Q: A loop phenylalanine is the only aromatic residue at this site on protein adenylyltransferase. The target's sequence is: MTDTHTPSGTESTDTRSSELDRDNIDMIKSVVNPILKEHGVKRAGLFGSFVRDEAGEGSDVDLLVELDDDVSLLDIAHIKGELEEALGLKVDLVEYSAIDPRLRERILAEEVVIL

The starting minibinder is: PPSQKEMIDRYLRRFREGDADDALAAALTLISDMKKVFGEDANDDELYVYRQFSSVMLLKRLQ

How do they meet?

A: Mainly through the binder's third helix, whose Leu58 rests against that residue, target Phe47. All structures and outcomes here are model predictions, not experimental results.

Q: Is the first step on the binder, E46P+L47F+R51V, favourable or unfavourable for binding?

A: Strongly unfavourable, as predicted. Originally, Glu46 hydrogen-bonds to the backbone of target Leu73, Leu47 touches target Asp69, and Arg51 forms a salt bridge with target Glu95. The variant has no reliable pose, and no single mutation can be blamed. The start remains the working design.

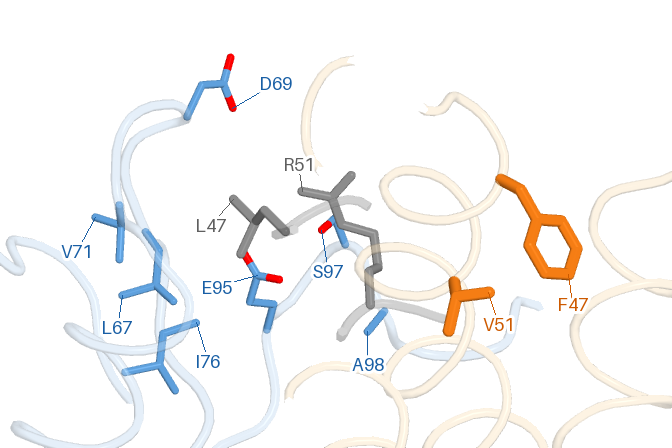
R51V and L47F are laid onto the earlier pose near target Asp69, Glu95 and Ser97, with old side chains gray, new ones orange and target residues blue. Dashes in these pictures mark polar contacts in a single prediction; the description keeps to bonds found in a majority of the models.

Q: Does L59H outperform the working design?

A: No, predicted binding is on par. Histidine lies against target Asp100 and Leu103 just as leucine does, and leucine stays.

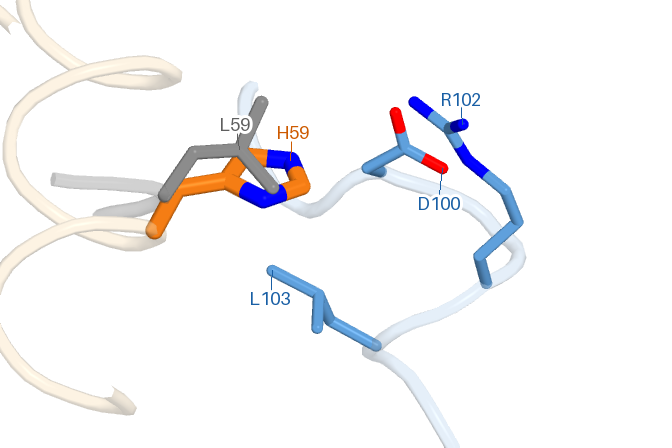
L59H is shown with target Asp100, Arg102 and Leu103.

Q: How is binding affected by S55H?

A: Negatively, in the model. Histidine keeps serine's hydrogen bond to the backbone of target Ala98 and adds packing, but binder Arg51 loses its bond to target Ser97. The bulkier ring may disturb the fit, and serine stays.

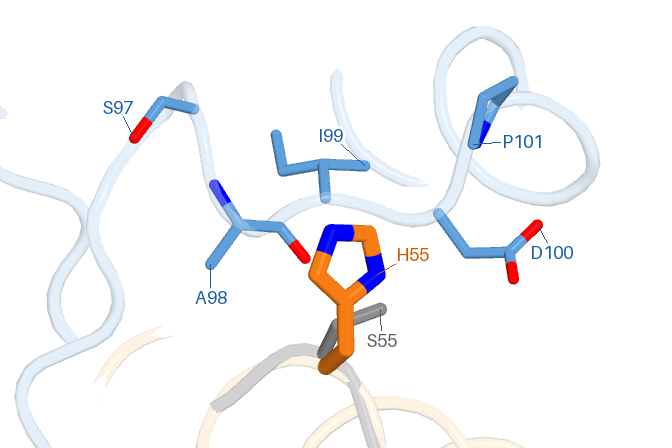
S55H is shown with target Ser97, Ala98 and Asp100.

Q: What is the predicted effect of L28K?

A: None. Leucine on the second helix rests on target Leu73, while lysine only grazes target Leu73 and Ala77. That packing seems dispensable, but the mutation is not kept.

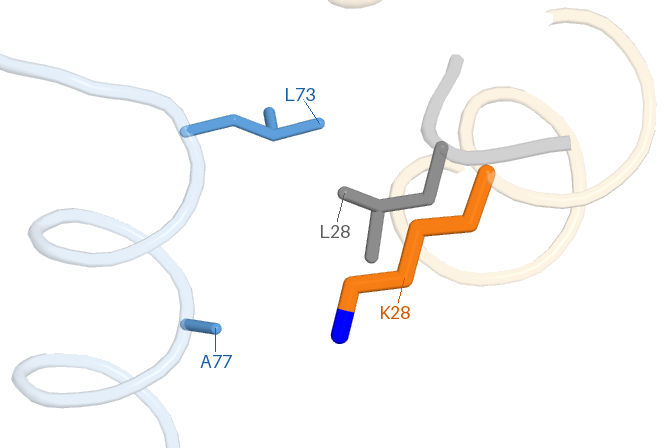
L28K is shown with target Leu73 and Ala77.

Q: Is R61K favourable or unfavourable?

A: Favourable in the prediction, and it is carried forward. Arginine pairs with target Asp62 and Asp92; lysine keeps both salt bridges, packs against that Asp62 and also reaches target Asp60. Its compact charged tip may fit this acidic cluster better.

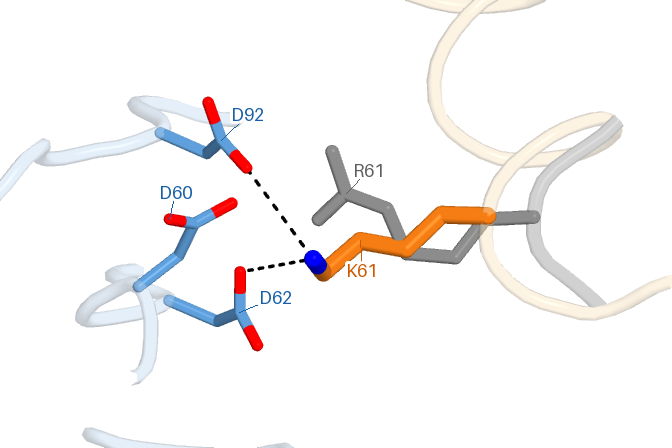
R61K is shown with target Asp60, Asp62 and Asp92.

Q: Does L47R beat the working design?

A: Yes, it is predicted to bind better and is kept. Leucine only touches target Val71. Arginine hydrogen-bonds to the target backbone at Asp68 and Val71, lies along target Leu73 and Ile76, and pairs with target Glu95. A long chain ending in charged hydrogen-bond donors seems suited to this partly greasy, partly polar patch.

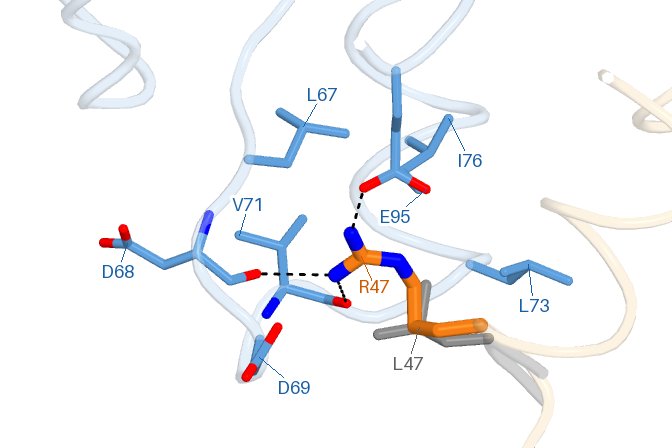
L47R is shown with target Asp68, Val71, Ile76 and Glu95.

Q: What does L62Y do to binding?

A: It improves predicted binding and joins the working design. Tyrosine retains leucine's contacts with target Leu103, Arg106 and Ile107, reaches target Phe47, and hydrogen-bonds to target Arg52 and Glu110. The ring probably covers more hydrophobic surface while its hydroxyl meets the polar rim.

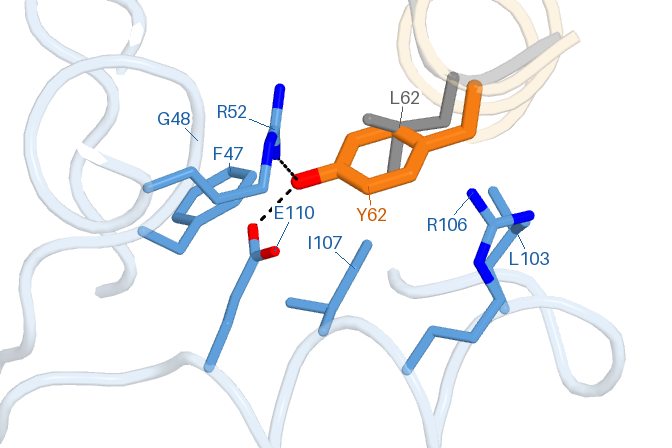
L62Y is shown with target Phe47, Arg52, Ile107 and Glu110.

Q: Briefly, what follows from D22W+Y50V+L59E?

A: A steep predicted decline, so none is kept. Trp22 gives up aspartate's contact with target Lys90. Val50 loses tyrosine's packing on target Ile76 and its bond to the backbone of target Leu93. Glu59 trades leucine's packing for a salt bridge with target Arg102. Any of these could contribute.

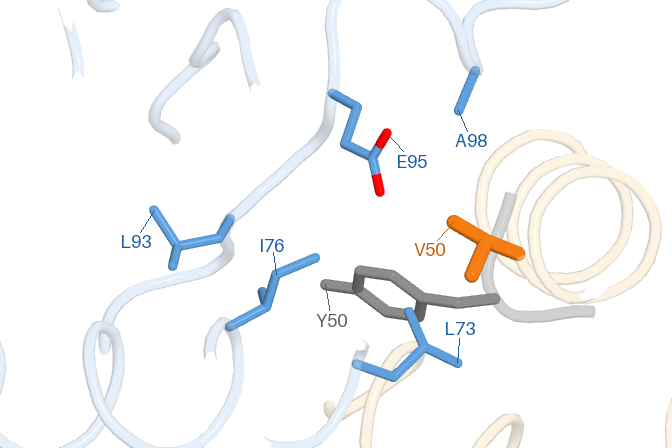
Y50V is shown with target Leu73, Ile76 and Leu93.

Q: Is D22E favourable or unfavourable?

A: Neither; it looks neutral in the model, and aspartate stays. This loop residue goes from touching target Lys90 to forming salt bridges with target Lys80 and Lys90. It also nears target Asp92, whose like charge may cancel the gain.

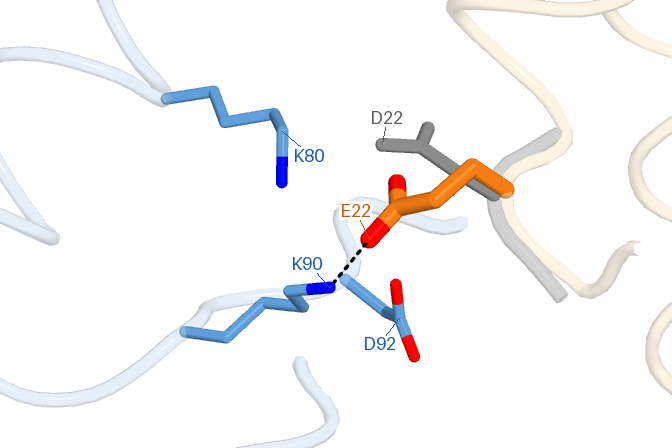
D22E is shown with target Lys80, Lys90 and Asp92.

Q: Does R47V outperform the working design?

A: No, it is predicted to underperform and is dropped. Valine sits against target Ser72, Leu73 and Ile76, which apparently cannot replace arginine's bonds to the target backbone and Glu95.

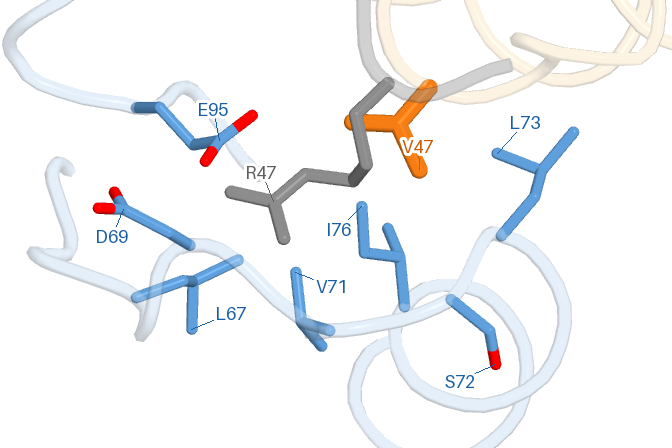
R47V is shown with target Ser72, Leu73, Ile76 and Glu95.

Q: How does binding respond to L58M?

A: Negatively, by prediction, so leucine stays. Both side chains contact target Phe47, Val94, Ile99 and Ile107, so the contacts leave the loss unexplained.

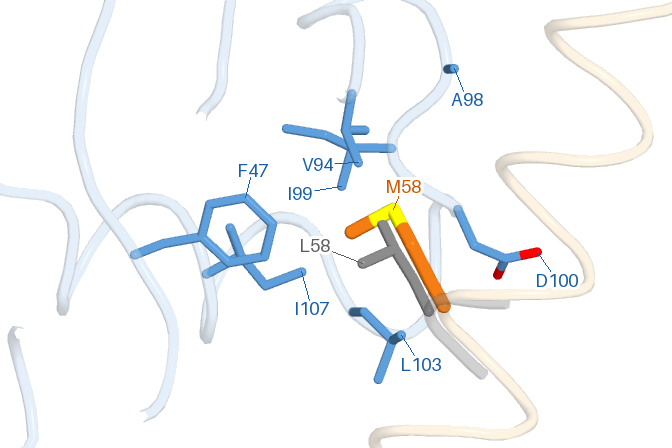
L58M is shown with target Phe47, Val94, Ile99 and Ile107.

Q: What is predicted for R10E+L28K+D44I?

A: Improvement, and all three are carried forward. Binder positions 10, in the first helix, and 44, in a loop, have no stable target contact before or after. Lys28 only brushes target Leu73, where leucine packs, and is neutral alone in the earlier step. The contacts do not account for the gain.

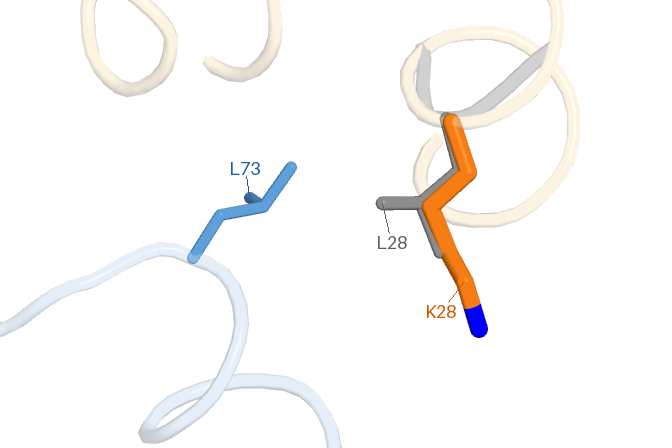
L28K is shown with target Leu73.

Q: Does L59V help or hurt?

A: Neither, in the model, and leucine stays. Valine keeps contact with target Asp100 but lets go of target Arg102 and Leu103, suggesting those contacts add little.

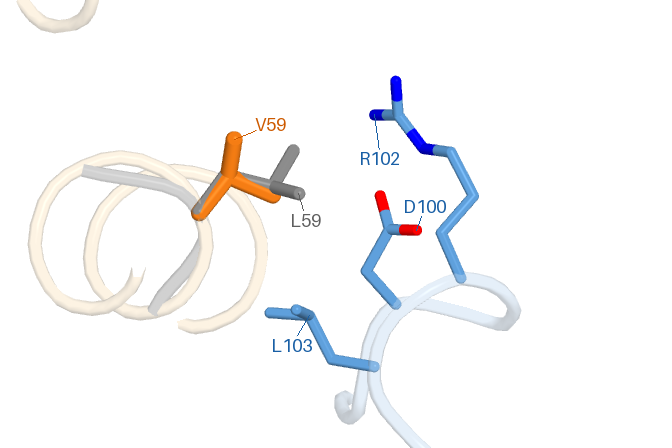
L59V is shown with target Asp100, Arg102 and Leu103.

Q: Does R47L bind better than the working design?

A: No, it is predicted to be far worse and is dropped. Leucine only skims target Val71, Ser72, Leu73 and Ile76. Losing arginine's hydrogen bonds to the backbone and its salt bridge with target Glu95 is the likely cost.

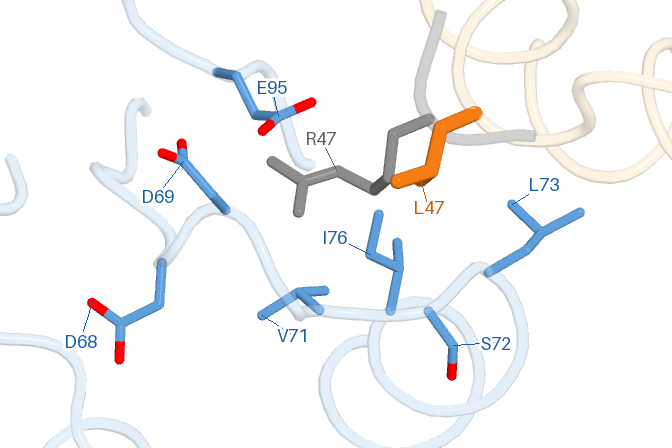
R47L is shown with target Asp68, Val71, Ile76 and Glu95.

Q: How is binding affected by L58I?

A: Hardly at all, as modelled, and leucine stays. Isoleucine holds on to target Val94 but loses target Phe47 and Ile99. Since methionine keeps these contacts and fares worse, breadth of contact seems a poor guide here.

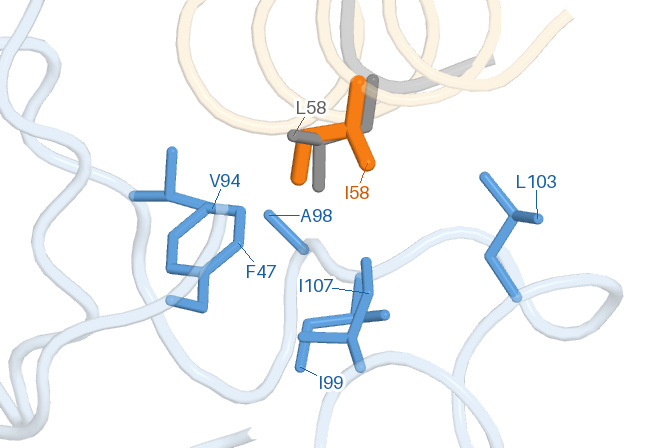
L58I is shown with target Phe47, Val94 and Ile99.

Q: What effect is expected from Y50F?

A: None, and tyrosine stays. Phenylalanine still lies on target Leu73 and Ile76, without the hydrogen bond to the backbone of target Leu93. Binder Arg51 also loses its salt bridge with target Glu95. The hydroxyl appears dispensable.

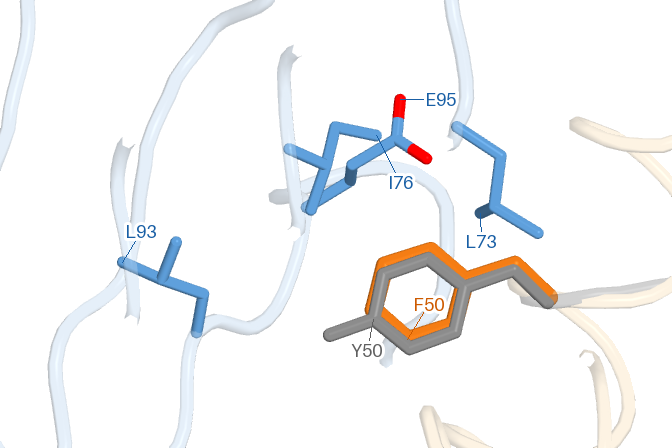
Y50F is shown with target Leu73, Ile76 and Leu93.

Q: Is T29N favourable or unfavourable?

A: Neither; it is predicted to be neutral and is not kept. At this position on the second helix, neither threonine nor asparagine makes lasting contact with the target.

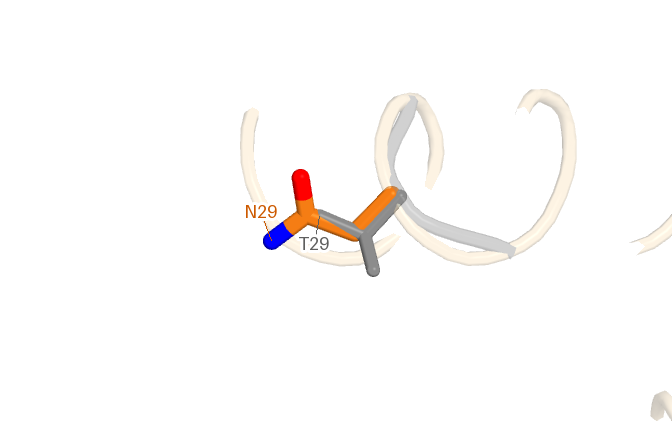
T29N is shown with no target residue close enough to draw.

Q: Does R47M outperform the working design?

A: No, predicted binding is worse, and arginine stays. Methionine lies along target Val71, Ser72, Leu73 and Ile76 but makes none of arginine's polar bonds. Length alone is apparently not enough.

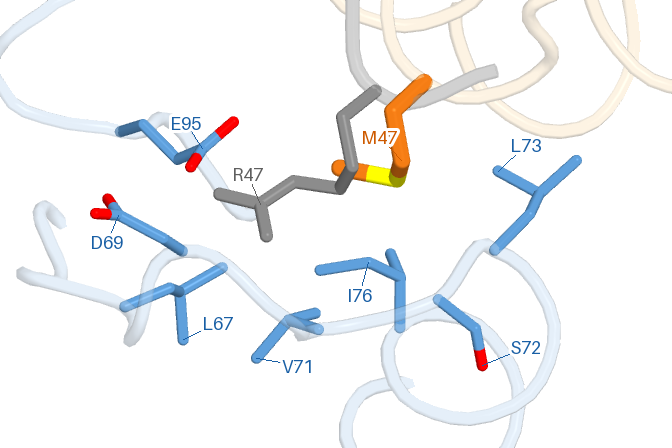
R47M is shown with target Val71, Leu73, Ile76 and Glu95.

Q: Which design ranks best overall?

A: The one carrying R10E+L28K+D44I+L47R+R61K+L62Y, with a confidently modelled interface and predicted binding far better than the start's. Its sequence is: PPSQKEMIDEYLRRFREGDADDALAAAKTLISDMKKVFGEDANIDERYVYRQFSSVMLLKKYQ

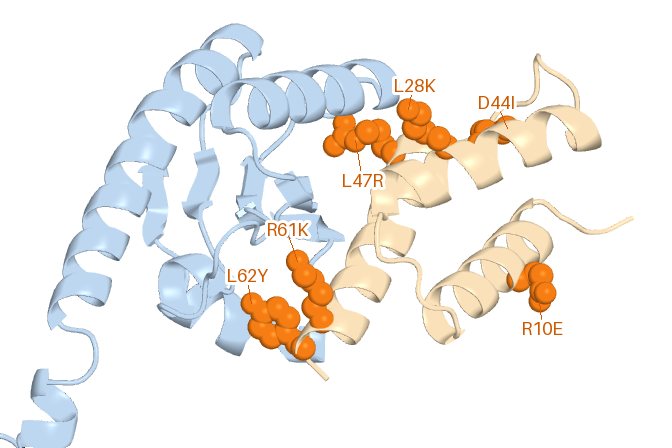
The final complex has the target in pale blue and the binder in pale orange, with side chains that differ from the start as orange spheres.

Q: What does this target want from a binder?

A: The predictions favour a third helix that combines hydrophobic packing with well-placed positive charges. They prefer arginine at binder position 47, facing the target's loop backbone and Glu95; lysine at 61, facing target Asp62 and Asp92; and tyrosine at 62, spanning target Phe47, Ile107 and Glu110.

On the same helix, they accept either tyrosine or phenylalanine at 50 and leucine or isoleucine at 58, and prefer the small serine to histidine at 55. Position 59 tolerates leucine, histidine or valine. They argue against leucine, valine or methionine at 47, methionine at 58, and the combinations E46P+L47F+R51V and D22W+Y50V+L59E.